Q: The target is an anti-sigma factor antagonist from Petrotogaceae, or possibly one domain of it: MEIVLNEVEGKKIIKISGEIDMSNIKEVKEKILDLKLSEMILDFKDVSYLDSSGIGMLISLHKTAQLKSGSLEIINIEEKIRKLFEMVGLDKILNIK

The starting minibinder is: SLLSDAQRLLRQLRNGEVRTKPEMRRELRELREKIEAAPDTEESRKFMFVVGTAEGVVNDHDAPEAVRILAIQFASVIKHVEAARQ

In silico complex, binder last:
Amino acid sequence: MEIVLNEVEGKKIIKISGEIDMSNIKEVKEKILDLKLSEMILDFKDVSYLDSSGIGMLISLHKTAQLKSGSLEIINIEEKIRKLFEMVGLDKILNIK
Amino acid sequence: SLLSDAQRLLRQLRNGEVRTKPEMRRELRELREKIEAAPDTEESRKFMFVVGTAEGVVNDHDAPEAVRILAIQFASVIKHVEAARQ
Repeated sequence: MEIVLNEVEGKKIIKISGEIDMSNIKEVKEKILDLKLSEMILDFKDVSYLDSSGIGMLISLHKTAQLKSGSLEIINIEEKIRKLFEMVGLDKILNIK
Repeated sequence: SLLSDAQRLLRQLRNGEVRTKPEMRRELRELREKIEAAPDTEESRKFMFVVGTAEGVVNDHDAPEAVRILAIQFASVIKHVEAARQ
């Protein structure tokens, strides 16, 4: 699991690669929050696996962003993970593109 | 059935019969226990997944917000399970 902060056309994008699960969820959340971005854009193109703890983290990050008058957006979601998001209604809770 | 239990919980969330964190935790624990006792199917796995995400929501949000999010999560999984049965 890797987290890389990129800048594309003046926007800061947090690229996550690999698996997100119970074994690394605390580290993933901490690394994202340590970037101290009020407007968080997560690039999921190379996320290969996500369990229920990962969904919970995303909802928690969204609340954190809202409390700071910011935002959470998730981009480049592979179809398998998009179906998982839709099953639990994440598309109605978060901004997913 | 697991579907009927999920439908009851959704109704209780929407009409205010379940609204505190202890109440939400109790309902989720009871549902998890029933899922663990049920056969391992695609349907039971969907309910287990949504229970897992819901438990996290209850921990990380205040009660009114958790109720709102749980209602969205359970409405969605119920819709998906109903569609798969057709």

A: Every structure and effect discussed here is a prediction, with no binding measurements behind it.

Q: What do the binder replacements F49→A and Q73→Y do?

A: Computed binding goes down sharply, and no reliable complex emerges. In the template, the best design so far, F49 on helix 3 lies against target D51, S52, I55, L84, M87 and V88. Alanine would leave this largely hydrophobic patch uncovered, while tyrosine might crowd position 73 on helix 4. Their effects cannot be separated.

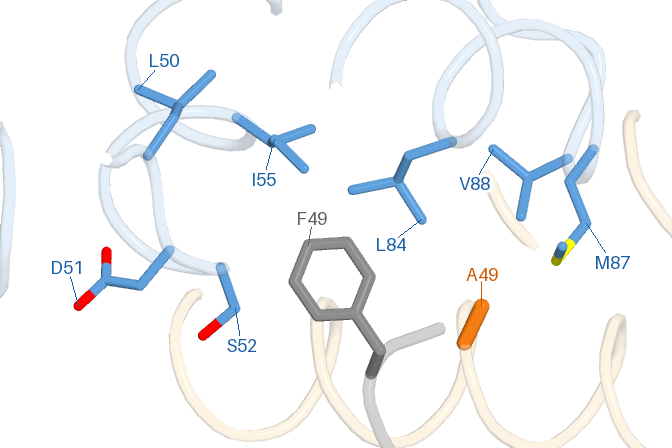
F49→A beside target I55, L84, M87 and V88, with the old side chain gray, the new one orange and target residues blue. Throughout, dashed lines are the polar contacts of just the one model drawn; the discussion ignores those that don't recur across predictions.

Q: What about T53→L with I69→R?

A: Predicted binding is much weaker, with no dependable pose. T53 rests on target S52 and I55, and I69 grazes target I59 and I93. Leucine may fit poorly, or arginine may bring charge too close to nonpolar side chains.

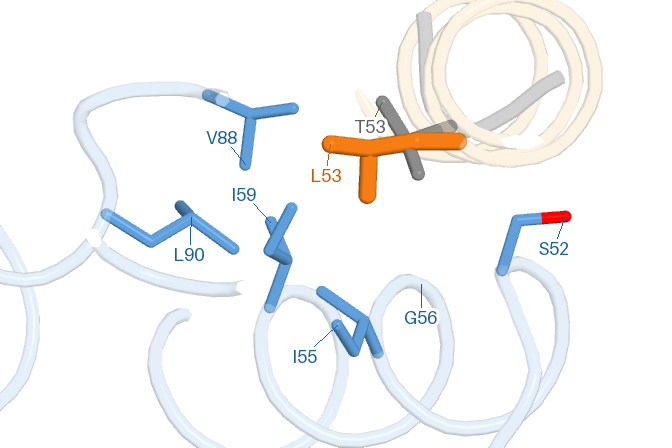
T53→L near target S52, I55, I59 and V88.

Q: And K34→R?

A: Predicted affinity is essentially unchanged. Neither side chain at this helix 2 position keeps contact with the target. Binder I69 settles against target I59, but the template stays.

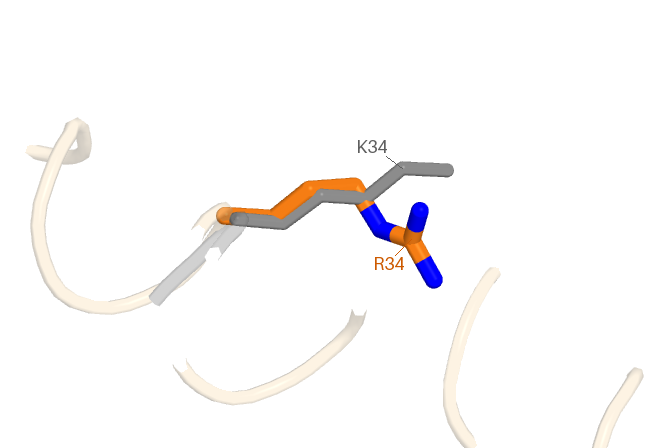
K34→R, with no target residue near enough to show.

Q: How does a design with F49→A, H61→Y and S76→P fare?

A: Predicted affinity decreases greatly, and the binder cannot be placed with confidence. Besides removing the F49 ring, this alters loop residue H61, which touches target I59 and K63. Proline also cannot donate the hydrogen bonds that S76 makes to the target backbone at E86, M87 and G89, and it may distort helix 4. Any of these could contribute.

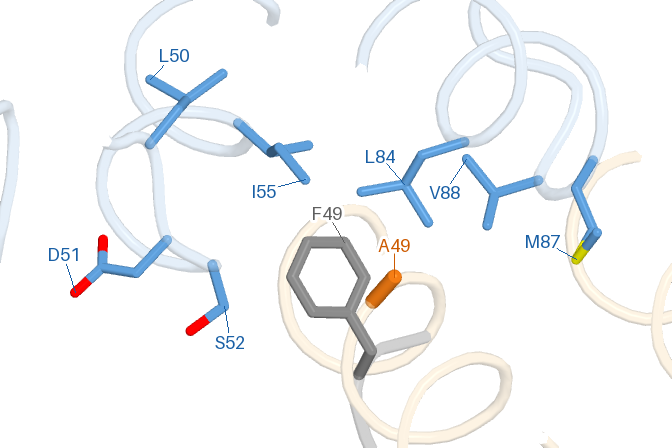
F49→A facing target S52, I55, L84 and M87.

Q: What happens with I72→M?

A: Computed binding goes down. I72 on helix 4 sits against target G89, K92 and I93. Methionine loses K92, although binder V77 gains packing on target M87. The stiffer, branched isoleucine probably suits this target loop better.

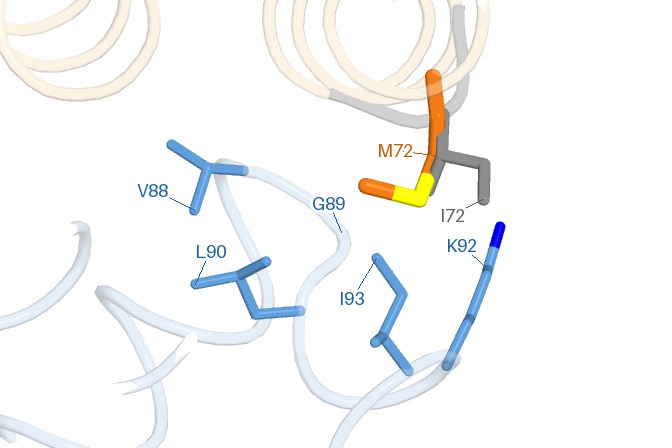
I72→M beside target G89, K92 and I93.

Q: And K46→I?

A: Predicted binding is weaker. Both side chains touch target M87 from helix 3, but binder V50 leaves target V88, and binder S76 loses its hydrogen bonds to target E86 and M87. The shorter, branched residue may subtly change how the helices sit.

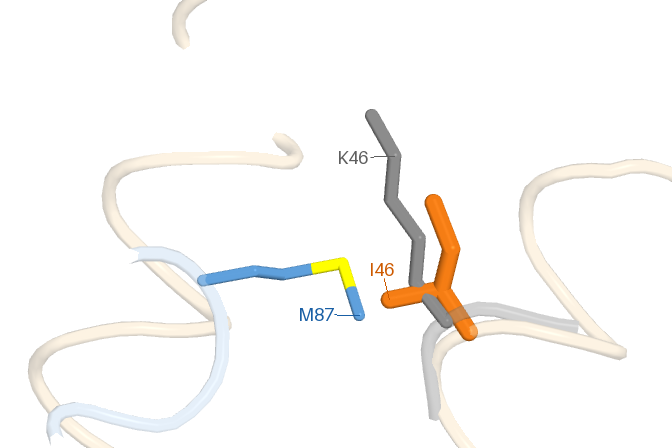
K46→I next to target M87.

Q: What do H61→L and Q73→L do together?

A: Predicted affinity increases, and this design becomes the template. Where Q73 only brushed the target, L73 packs against target V88, a plausible hydrophobic match. L61 keeps target K63 but lets go of I59. Elsewhere, binder D60 forms a salt bridge with target K29 and binder I69 meets target I59, while binder T53 and I72 lose some packing. Neither replacement can take sole credit.

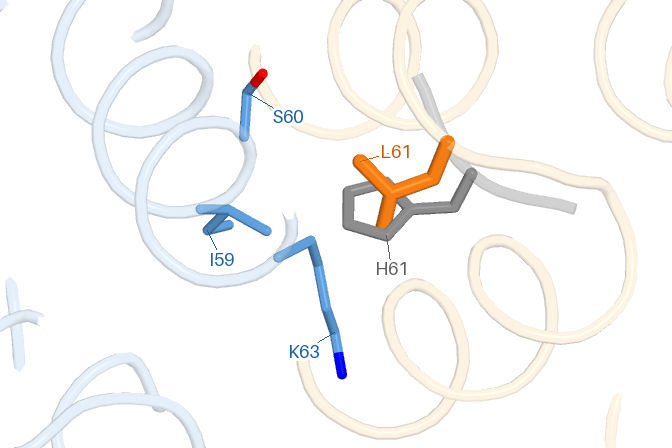
H61→L near target I59, S60 and K63.

Q: How about L61→Q with S76→A?

A: The pair makes computed binding go down. Q61 still touches target K63 and A76 still touches target V88, but alanine lacks the hydroxyl that bonded to the target backbone. Binder D60 also loses target K29 and S60, and binder V57 loses target I59, so the cost may arise around either replacement.

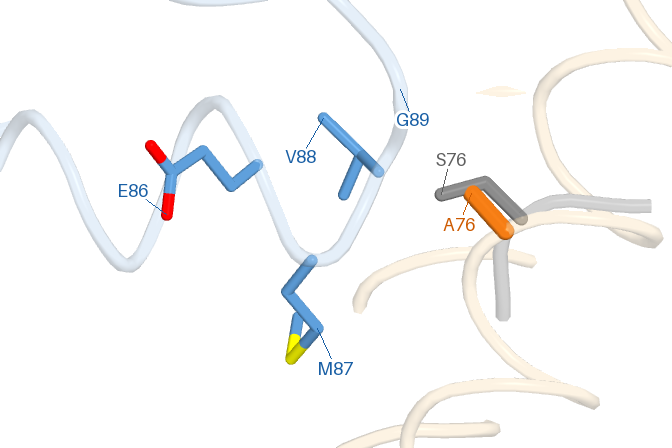
S76→A beside target E86, M87, V88 and G89.

Q: What does T53→I do?

A: Predicted binding is stronger, so I53 joins the template. Threonine was touching only target I55, whereas isoleucine reaches target S52, I55 and V88. It keeps threonine's branching and trades the hydroxyl for more hydrocarbon, which likely fills this mostly nonpolar site better. Binder I72 regains target G89 and K92, although the D60 salt bridge goes.

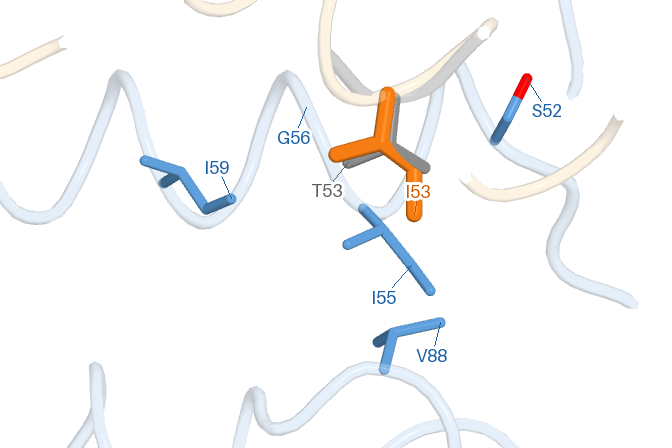
T53→I among target S52, I55, I59 and V88.

Q: And L61→F, S76→N and H80→Y?

A: Predicted affinity decreases. F61 adds target I59, and Y80 on helix 4 adds target E86 to the existing M87 contact. N76 trades serine's bonds to the target backbone for one to target K92. Meanwhile binder V50, V57 and I69 lose packing on target V88, I59 and I93, respectively. The larger side chains may gain local contacts at the expense of the overall fit.

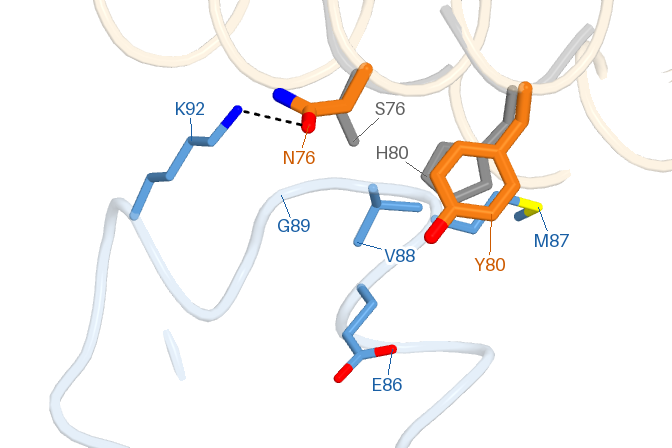
S76→N and H80→Y near target E86, M87, V88 and K92.

Q: What about L73→W?

A: Computed binding goes down steeply, leaving no credible pose. Leucine nestles against target V88, and tryptophan is probably too bulky for that space. The earlier tyrosine design fits this reading, though it also lacked F49.

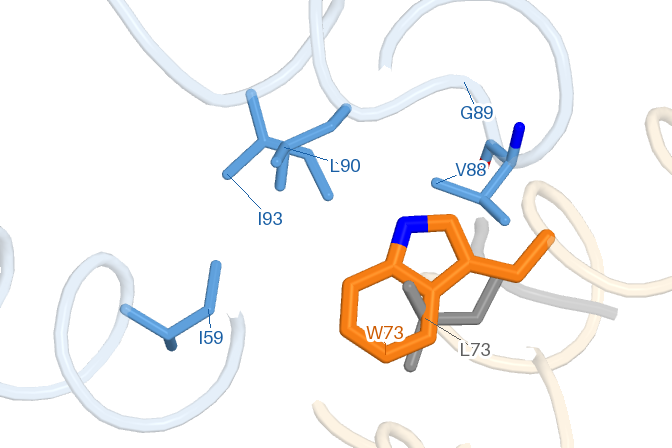
L73→W facing target I59, V88, L90 and I93.

Q: And E33→R?

A: Predicted binding stays about level, and the template is kept. Neither residue at this helix 2 position holds a target contact, which probably explains why reversing the charge matters so little.

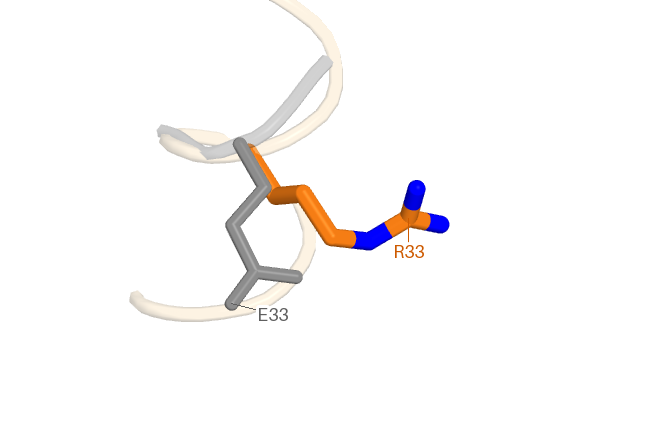
E33→R, with no target residue close enough to draw.

Q: What follows from G52→L, L61→E and H80→L?

A: Predicted binding is far weaker, and the binder finds no convincing placement. The design adds hydrophobic bulk on helix 3 where glycine skimmed target S52, puts a charge where leucine touched target K63, and removes the ring lying on target M87. Which change matters most is unclear.

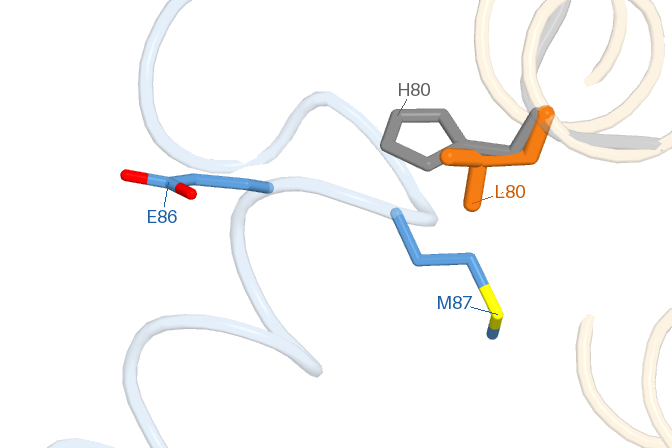
H80→L beside target E86 and M87, overlaid on the template's pose.

Q: What does D60→N do?

A: Predicted affinity decreases sharply. D60 on helix 3 rests against target S60, while asparagine only grazes target S60 and K29. The negative charge is gone, but this template already lacks the K29 salt bridge, so the contacts do not explain so large a drop.

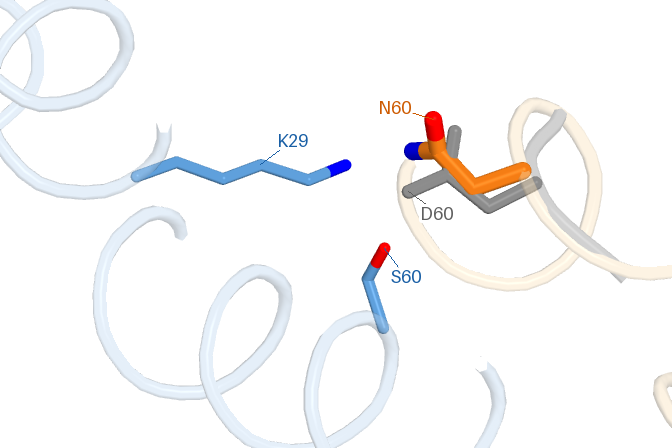
D60→N near target K29 and S60.

Q: How about M24→L, G52→E and L61→H?

A: Computed binding goes up, and all three enter the template. Unlike glycine, E52 packs against target S52 and hydrogen-bonds to it. The restored H61 touches target K63 as leucine did, and position 24 on helix 2 remains out of contact. The gain comes despite binder S76 losing its bonds to target E86 and M87, and binder I69 leaving target I93. E52 is a plausible cause, but it is not tested alone.

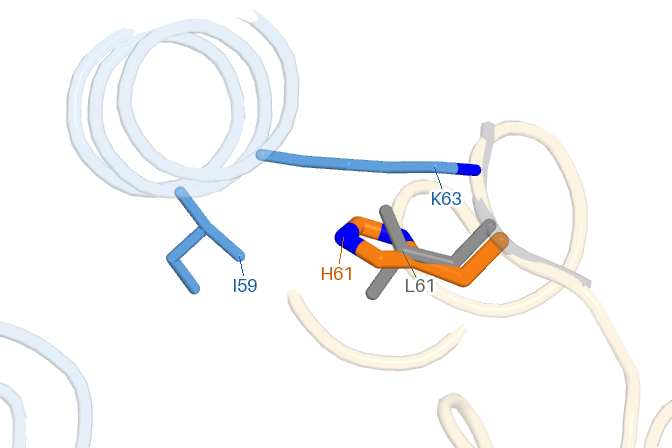
L61→H beside target I59 and K63.

Q: And Q12→M with A63→G?

A: Predicted affinity hardly moves, so neither is kept. These binder positions, on helices 1 and 4, have no lasting target contact before or after.

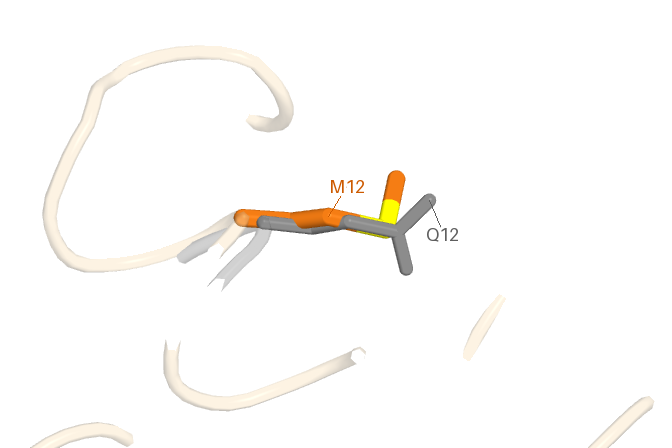
Q12→M, with no target residue within drawing range.

Q: What about E52→D, I53→S and S76→E?

A: Computed binding goes down a long way, with no trustworthy pose. Aspartate may be too short to bond with target S52, serine gives up the hydrophobic bulk against target I55 and V88, and E76 brings negative charge near target V88 and E86. The design cannot distinguish these possibilities.

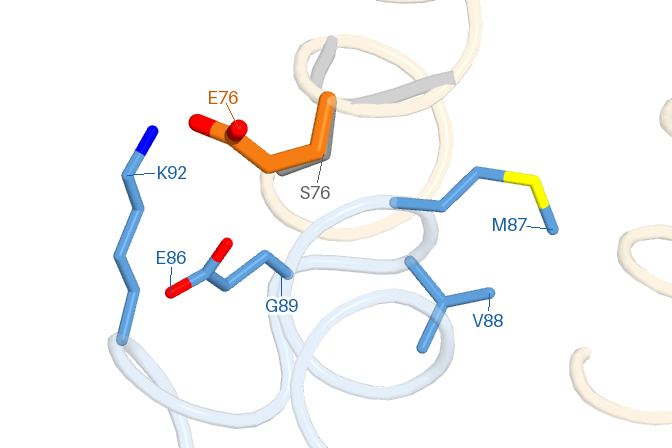
S76→E near target E86, V88 and K92, superimposed on the template's pose.

Q: What happens with D60→G?

A: Predicted binding is about the same, and the template keeps aspartate. D60 now makes a backbone hydrogen bond with target K63, whereas glycine only brushes that residue. The acidic side chain thus seems dispensable here, so lost charge is a doubtful explanation for the asparagine result on the previous template.

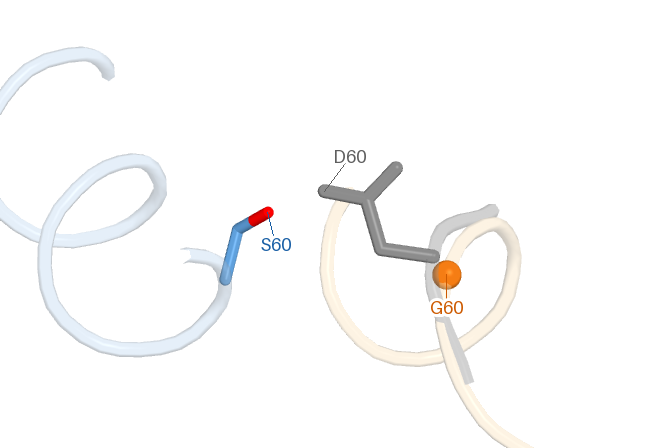
D60→G next to target S60.

Q: And E52→Y, D60→W and H61→D?

A: Predicted binding is much weaker, and the binder shifts on the target. Y52 bonds to the backbone of target S52, W60 leaves target K63 for I25, S53, G56 and M57, and D61 leaves it too, only grazing target K29. Binder E65 and I69 gain contacts around target S60, but binder F49 loses target D51 and S52, and binder I53 loses target V88. The new contacts apparently cannot repay the disturbance to the central packing.

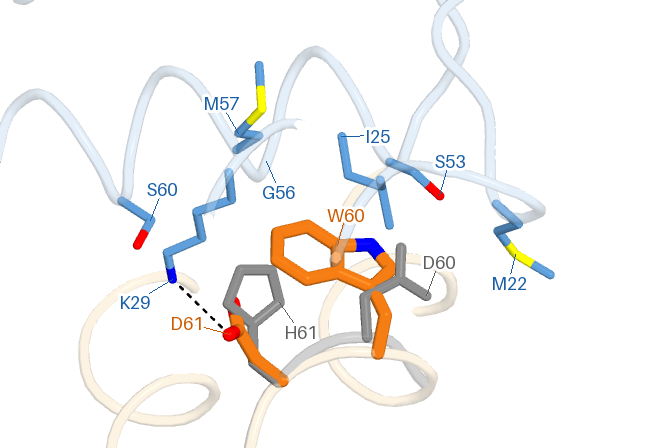
D60→W and H61→D near target I25, K29, M57 and S60, with the old binder overlaid on the new pose.

Q: Which design is best overall?

A: The one carrying M24→L, G52→E, T53→I and Q73→L, with position 61 back at histidine. Its modelled interface is confident, and its predicted binding is far stronger than at the start. Its sequence is: SLLSDAQRLLRQLRNGEVRTKPELRRELRELREKIEAAPDTEESRKFMFVVEIAEGVVNDHDAPEAVRILAILFASVIKHVEAARQ

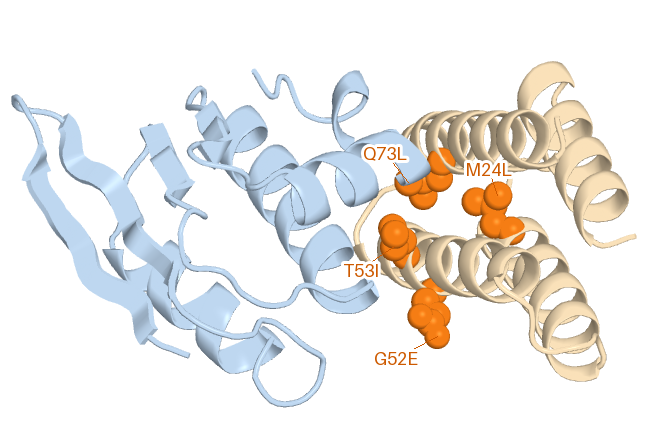
The final complex, with the target pale blue, the binder pale orange and side chains that differ from the start as orange spheres.

Q: What does this target want from a binder?

A: The predictions favor well-fitted hydrophobic side chains from helices 3 and 4 over target I55, I59, L84, M87, V88 and I93. Binder F49 spreads an aromatic ring across this surface, supported by V50, I53, V57, I72 and L73. Isoleucine beats threonine at 53 and methionine at 72, and leucine beats tryptophan at 73.

Around that core, they favor lysine over isoleucine at binder position 46, beside target M87, which also meets binder H80 and hydrogen-bonds backbone to backbone with binder V77. The best design also has glutamate at 52 for target S52, histidine at 61 for target K63, and a small serine at 76, though these are only varied in combinations. Binder position 60 accepts aspartate or glycine.

The predictions argue against tryptophan at 73 and asparagine at 60, and less directly against shrinking F49 or I53, replacing S76, or crowding positions 60 and 61. The replacements tried away from the interface show no benefit on their own.